Design review of a minibinder against a bacterial phosphate ABC transporter substrate-binding protein

The target was a bacterial phosphate ABC transporter substrate-binding protein, or possibly one domain of it.

Target sequence: MRPWITNARMYAVTPEVEALWRGLLEHIAADAGVALDYVPHPAPQPLEELWSRGDLGAVFMCGYPIALRLAPVTPIAAPIPHVDWAAHRAVYRSDLIVREDAPYRTLEDTFGGRAGWTVAHSQSGFNAFRRHLLGYRTPRRPALYAEMVENLVTARAVLDSVREGRIDVGPLDAYWHLLIARHAPHLTAGIRVLASTPLTPMPPFVAAAGAPEEMVSRLRASFTGAAGKPWFSKFAEPLSLEGFAEATEASFAPLLEWDREAREAGFERPA

Starting binder sequence: MKLEEIVALFFMFKGKLYLYHEGRIYKKKPQKPHVSNGSFASQLNVADVTDKLSEEDREAIFKQLDKMAKLF

Modelled complex:
């Protein structure tokens, strides 16, 4: 009997939040009649290692690497954040954060300074930031920042870099940000959101592309039905979670248009 | 899908993370902030190791990649 694995590292912002995700995934697996084994994959271990496994039952994967087809996966379902800006949809954005005491009022006030990003396959940490900055470029100003700190890897490293004054502005996954502010507010002390990028589809849980179709179908039904189950309520509030919406590969195809637009404009990376 | 149709694909081989891109094999570099030179490989923090692999390993890798491509 081959166990299928699960992991929620992407939104496991503290050990306590990881325990909440593990508990929720256990209920979903039991409800689906599927055996899932939670396998730790602590940051900063590369998520690409996790995504490349052939035994994925349900792990988080950003929509941009799904659209780029960086690993053979089948999307299952994406969380619906319980927050005003999500408006009952499985969407998120990047919060562009600065130090609280910085004099910036608009994103333009940060230009000429220092920015940074996570990894080149990140939707929130790269693609959304690149696309948002693209709208500010002019022929006279093809690069907006004097310094771009690249490959910070994690949202946490972006947060710390802003807090500690190594960069002036950087993107945080807005759902990650919501969870860290709730469960570890000391880490967000001294920073504020200056602007946020447009909404795009949330990272879904994905299975390996070779996973049995019946298993994926059962997991999808259990995720999308979870909000109606009696066991869900204890996870909803602490995870700021309304439920899950179905996700397919097609859900993320529009993110390739952002990539193409940026490349055609000669803006292949945030600058 | 055929392998030549895949732009890039991450994979594990003998416990190490690699990237396939446009007929070449790249190895993941240590995770440190760095200055990007704009290339796709530089953006993904990988280095081309195609010609440093043994012939046996290259053959095994491309056989694995052909199987993975069929999953798309």
């Amino acid at each position: 009997m081959r166990p299928w694995i699960t992991n929620a590292r992407m939104y496991a912002v503290t050990p306590e939040v990881e325990a909440l995700w593990r508990g929720l995934l256990e209920h979903i697996a039991a409800d689906a009649g599927v055996a899932l084994d939670y396998v730790p994959h602590p940051a900063p271990q590369p998520l690409e290692e996790l995504w490349s496994r052939g035994d994925l039952g349900a792990v988080f994967m950003c929509g941009y690497p799904i659209a780029l087809r960086l690993a053979p996966v089948t999307p299952i379902a994406a969380p619906i954040p319980h927050v005003d800006w999500a408006a009952h949809r499985a969407v998120y954005r990047s919060d562009l954060i600065v130090r609280e005491d910085a004099p910036y009022r608009t994103l333009e006030d940060t230009f000429g300074g220092r920015a940074g990003w996570t990894v080149a396959h990140s939707q929130s940490g790269f693609n959304a930031f690149r696309r948002h900055l693209l709208g500010y470029r002019t022929p006279r100003r093809p690069a907006l920042y004097a310094e771009m700190v690249e490959n910070l890897v994690t949202a946490r490293a972006v947060l710390d870099s802003v807090r500690e004054g190594r960069i002036d502005v950087g993107p945080l996954d807005a759902y990650w940000h919501l969870l860290i502010a709730r469960h570890a507010p000391h880490l967000t002390a001294g920073i504020r959101v200056l602007a946020s990028t447009p909404l795009t589809p949330m990272p879904p849980f994905v299975a390996a592309a070779g996973a049995p179709e019946e298993m994926v179908s059962r997991l999808r039904a259990s995720f999308t039905g979870a909000a109606g189950k009696p066991w869900f309520s204890k996870f909803a509030e602490p995870l700021s979670l309304e439920g899950f919406a179905e996700a397919t590969e097609a859900s993320f195809a529009p993110l390739l248009e952002w990539d193409r637009e940026a490349r055609e404009a000669g803006f292949e990376r945030p600058a | 899908m055929k392998l030549e149709e895949i732009v890039a694909l991450f994979f594990m081989f003998k416990g190490k993370l690699y990237l396939y891109h446009e007929g070449r094999i790249y190895k993941k570099k240590p995770q440190k902030p760095h200055v990007s030179n704009g290339s796709f490989a530089s953006q993904l923090n990988v280095a081309d190791v195609t010609d440093k692999l043994s012939e046996e390993d290259r053959e095994a890798i491309f056989k694995q990649l052909d199987k993975m491509a069929k999953l798309f």

All structures and binding outcomes here are predictions from modelled complexes of target and binder, not measurements.

Round 1 tried V35I in a binder loop, and this form was predicted to grip the target about as tightly as the starting design. Valine only grazed target E150, and isoleucine grazed both E150 and M148. The extra carbon apparently found little to pack against, and the starting design remained the current lead.

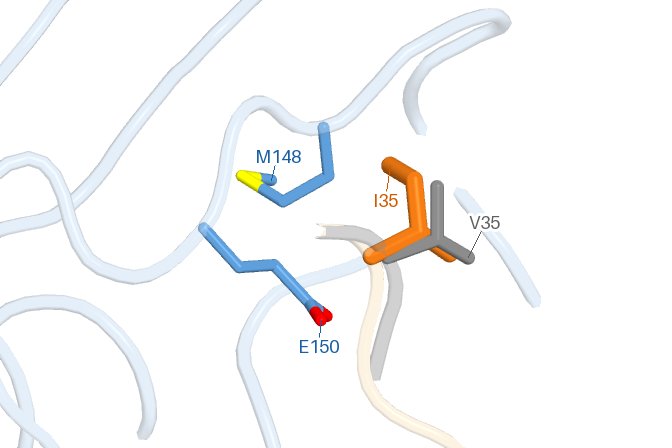
V35I, with the old side chain in gray, the new one in orange, and target M148 and E150 in blue. These views use one predicted model apiece and draw its polar contacts as dashes; some don't hold up in repeat predictions, and the text doesn't count them.

Round 2 made the edit Q43E in the binder's first helix, which boosted predicted affinity. Glutamine had hydrogen-bonded to the backbone of target E268, whereas glutamate formed a salt bridge with target R263. Elsewhere, binder F10 gained packing against target H121, and backbone hydrogen bonds from binder F10 to target S52 and binder S36 to target R269 were lost. A negative charge near the target's arginines probably accounted for the gain. Q43E was carried forward.

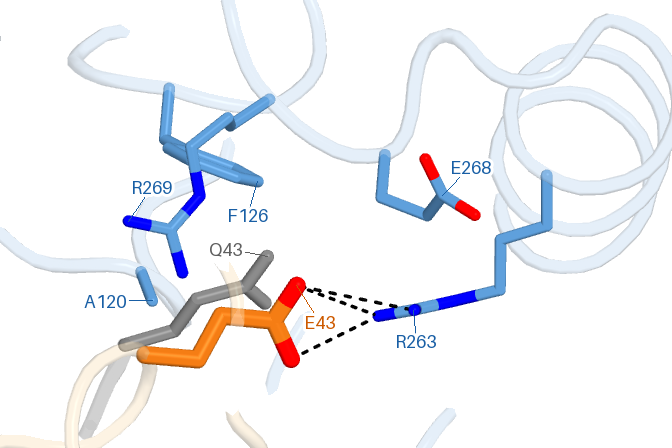
Q43E, shown with target A120, F126, R263, E268 and R269.

Round 3 tested L44I in the same helix, and the mutant was expected to bind less avidly than the current lead. Both side chains made only glancing contact with target A120, while binder L17 lost its packing against target P46. Isoleucine branches close to the backbone and may have suited the helix less well, though the contacts did not settle the cause. Leucine stayed.

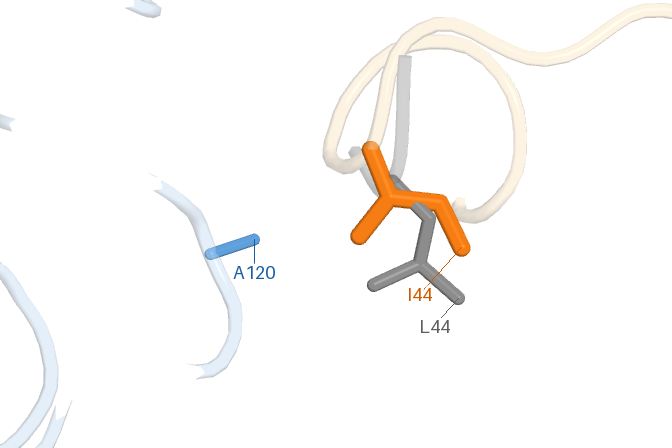
L44I, shown with target A120.

Round 4 put F10V in the binder's first strand, and the prediction was much worse binding. Valine kept the packing against target E48 and L70 and the backbone hydrogen bond with L70, but lacked phenylalanine's contact with target H121. The large ring probably filled a space that valine could not span. The edit was discarded.

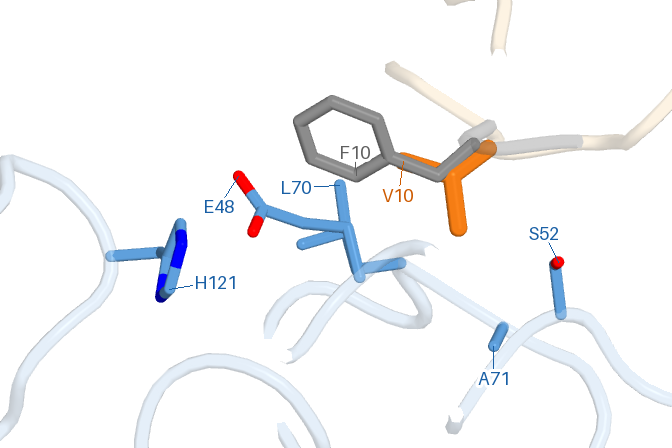
F10V, shown with target E48, S52, L70, A71 and H121.

Round 5 tried F10H at the same position, and the variant was dropped, with far worse predicted binding. It could not be placed reliably on the target, so there were no new contacts to compare with those of phenylalanine. Together with the valine result, this suggested that the site by target L70 needed both bulk and hydrophobicity, which a smaller, polar ring did not supply.

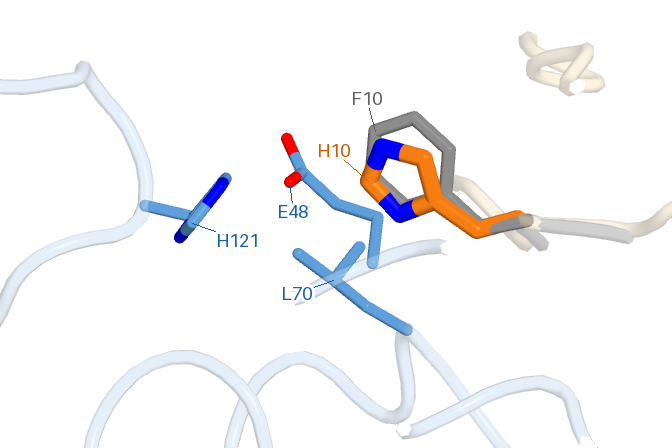
F10H, shown with target E48, L70 and H121.

Round 6 introduced A8V, also in the first strand, and the modelled variant appeared to be a far weaker binder. Alanine had lightly touched target L68, R69 and L70. Valine packed against L70, and binder E43 gained a salt bridge with target R269, so the contacts alone did not explain the loss. The larger side chain may have crowded the strand where it met the target's loop. Alanine was retained.

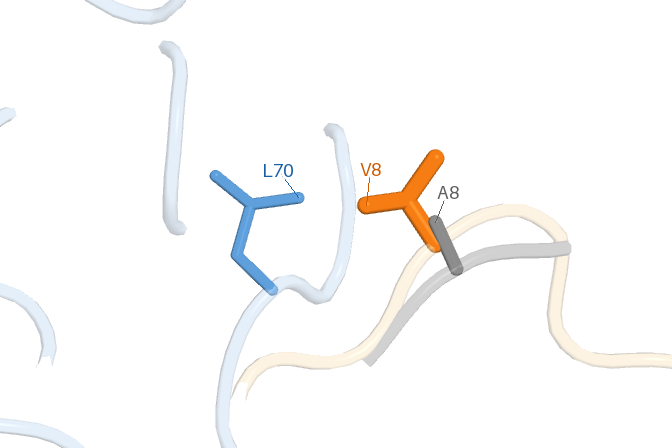
A8V, shown with target L70.

Round 7 placed S42N in the first helix, and this form was predicted to hold the target less tightly than the current lead. Serine had brushed target E150 and N151, while asparagine made no consistent contact with the target. The small hydroxyl side chain may have fitted beside these residues more easily than an amide. The edit was not kept.

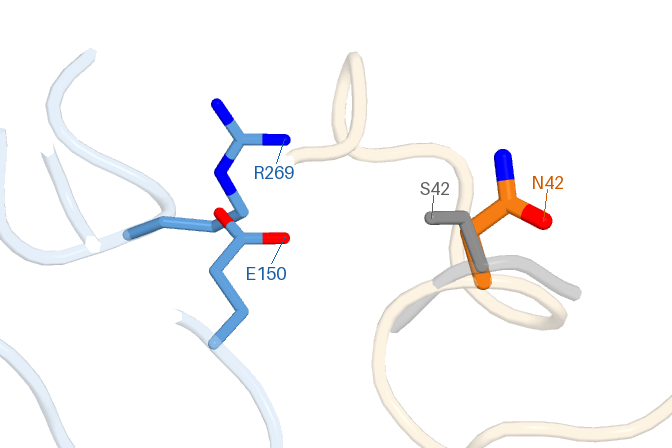
S42N, shown with target E150 and R269.

Round 8 made the loop edit S36R, which severely compromised predicted affinity. Serine had packed against target E150, hydrogen-bonded to it through both backbone and side chain, and also hydrogen-bonded to target R269. Arginine only packed against R269. It was probably too long for serine's close polar network, and it brought a positive charge next to a target arginine. Serine stayed.

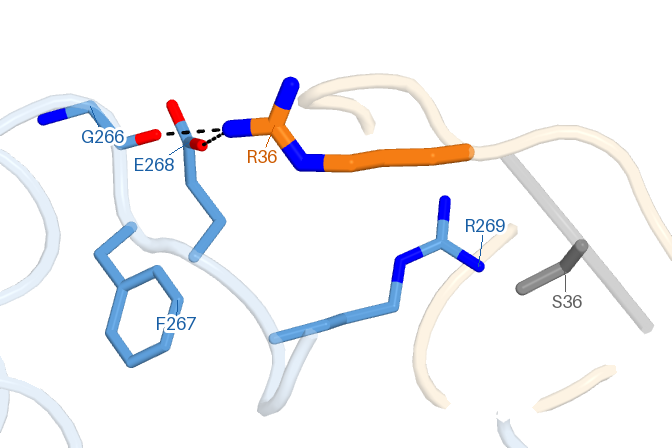
S36R, with the old binder overlaid on the new pose, shown with target G266, F267, E268 and R269.

Round 9 tested G38Y, a nearby loop edit, and the mutant was expected to bind far less avidly than the current lead. Glycine had made slight contact with target R269, and the tyrosine variant gave no dependable model of the complex. The loop may have needed glycine's backbone freedom or lacked room for a ring, but neither idea could be checked against contacts. The edit was set aside.

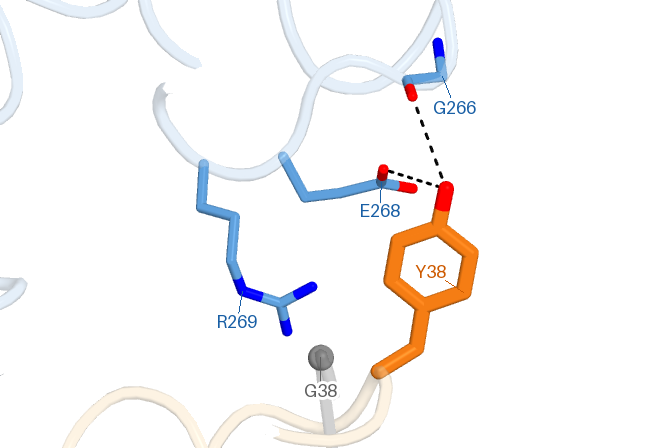
G38Y, shown with target G266, E268 and R269.

Round 10 tried the loop edit H34Y, and predicted binding came out about the same. Like histidine, tyrosine made a backbone-to-backbone hydrogen bond with target E150, and both packed against and hydrogen-bonded to target N151. Either polar ring seemed able to do this job. The current lead kept histidine.

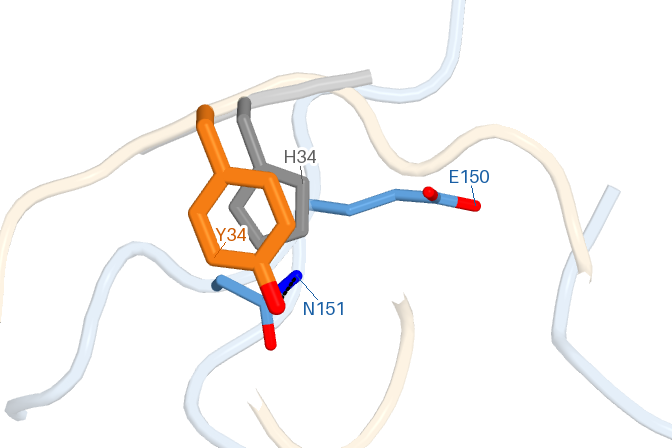
H34Y, shown with target E150 and N151.

Round 11 introduced Q31N in a binder loop, and the variant was a keeper, predicted to bind better. Glutamine had packed against target V153. Asparagine preserved that contact and added a hydrogen bond to the backbone of target P44. Binder F10 also regained its backbone hydrogen bond to target S52, while binder K28 lost its salt bridge with target E48. The shorter side chain probably positioned its amide better against the target's loop. Q31N joined Q43E in the current lead.

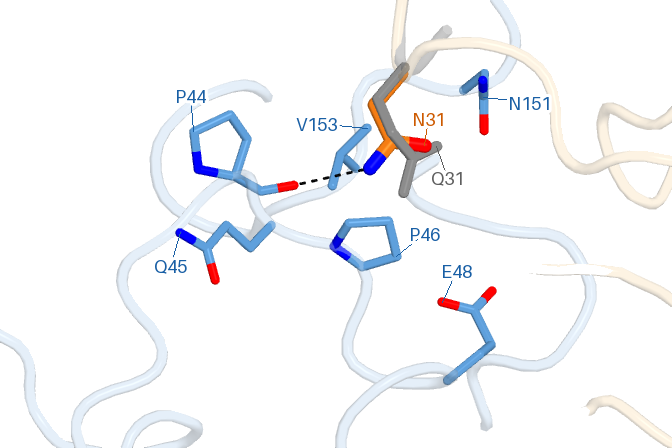
Q31N, shown with target P44, Q45, P46, E48, N151 and V153.

Round 12 placed L71I in the binder's second helix, and in the modelled complex the variant seemed a weaker binder. Both residues packed against target P72, so the contacts offered no clear explanation. Leucine's shape may have matched the proline ring better, or its greater preference for helices may have steadied this end of the binder. Leucine was retained.

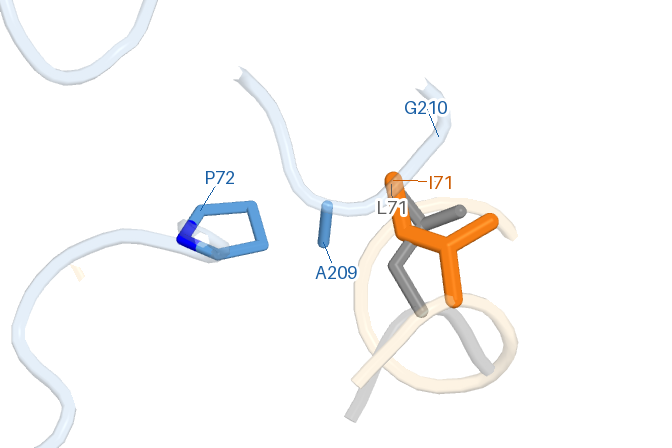
L71I, shown with target P72, A209 and G210.

Round 13 returned to the first helix with E43D, and this form was predicted to grip the target more tightly. In the current lead, glutamate had packed against target A120 and formed salt bridges with target R263 and R269. Aspartate kept only the A120 and R269 contacts. Binder K28 and N31 gained packing against target P46, while N31 lost its packing against target V153. The backbone hydrogen bonds from binder F10 to target S52 and binder H34 to target E150 also disappeared. The shorter acid may have let the binder seat better while preserving a charge pair. E43D was carried forward alongside Q31N.

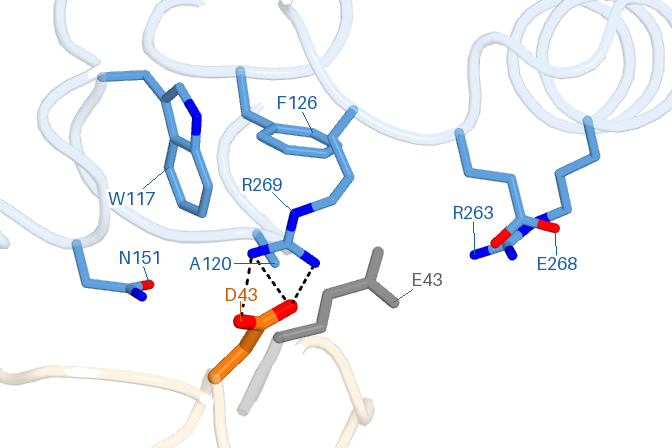
E43D, shown with target W117, A120, F126, N151, R263, E268 and R269.

Round 14 made the edit D43V at the same position, which sharply reduced predicted affinity. Valine packed against target F126 but gave up the A120 contact and the salt bridge with R269. Binder K28 and N31 lost their packing against target P46. Contacts returned between binder F10, N31 and H34 and target H121, V153 and E150, respectively, but evidently did not compensate. With both acids favored over glutamine and valine far behind aspartate, negative charge seemed to be the main requirement here. Aspartate stayed.

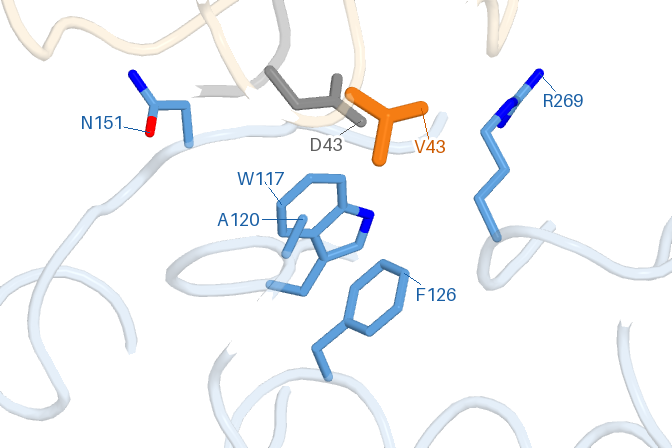
D43V, shown with target W117, A120, F126, N151 and R269.

Round 15 tested F72P at the binder's C-terminus, and the mutant was expected to bind less avidly than the current lead. Phenylalanine had packed against R69, A71 and P72 in a target loop, whereas proline packed only against target A209. Losing the broad aromatic surface over that loop was the likely cost, and the edit was discarded.

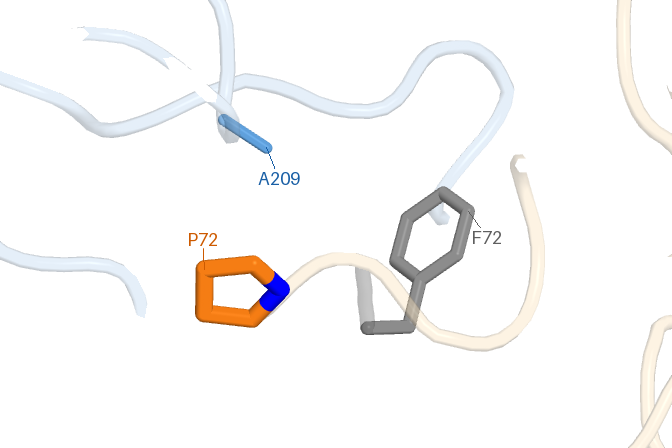
F72P, with the old binder overlaid on the new pose, shown with target A209.

The best design overall came from round 13 and differed from the start by Q31N and Q43D, the latter reached by way of glutamate. It was predicted to bind far better than the starting design, and its interface was modelled with confidence.

Final binder sequence: MKLEEIVALFFMFKGKLYLYHEGRIYKKKPNKPHVSNGSFASDLNVADVTDKLSEEDREAIFKQLDKMAKLF

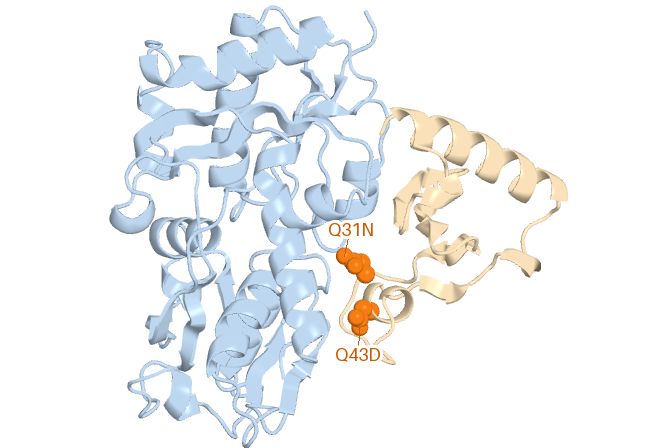
The whole final complex, with the target in pale blue, the binder in pale orange, and the Q31N and Q43D side chains as orange spheres.

Against this target, the predictions favored short polar side chains at two binder positions. Position 43 did best with an acid, preferably aspartate, facing target R269 and A120. Position 31 did better with asparagine, which reached the backbone of target P44. Hydrophobic packing centered on the target loop from R69 to P72, where the predictions favored phenylalanine at binder positions 10 and 72 and leucine at 71. Binder L44, against target H121 in the final model, was also better left as leucine. Binder L9, M12, L17, K28, P33 and M68 supplied further packing, but their preferences were not tested.

The predictions also favored keeping binder A8, S36, G38 and S42 small, while position 34 accepted histidine or tyrosine and position 35 valine or isoleucine. They argued against enlarging those small residues, replacing either contacting phenylalanine with something smaller, swapping leucine for isoleucine at 44 or 71, and removing the negative charge at 43.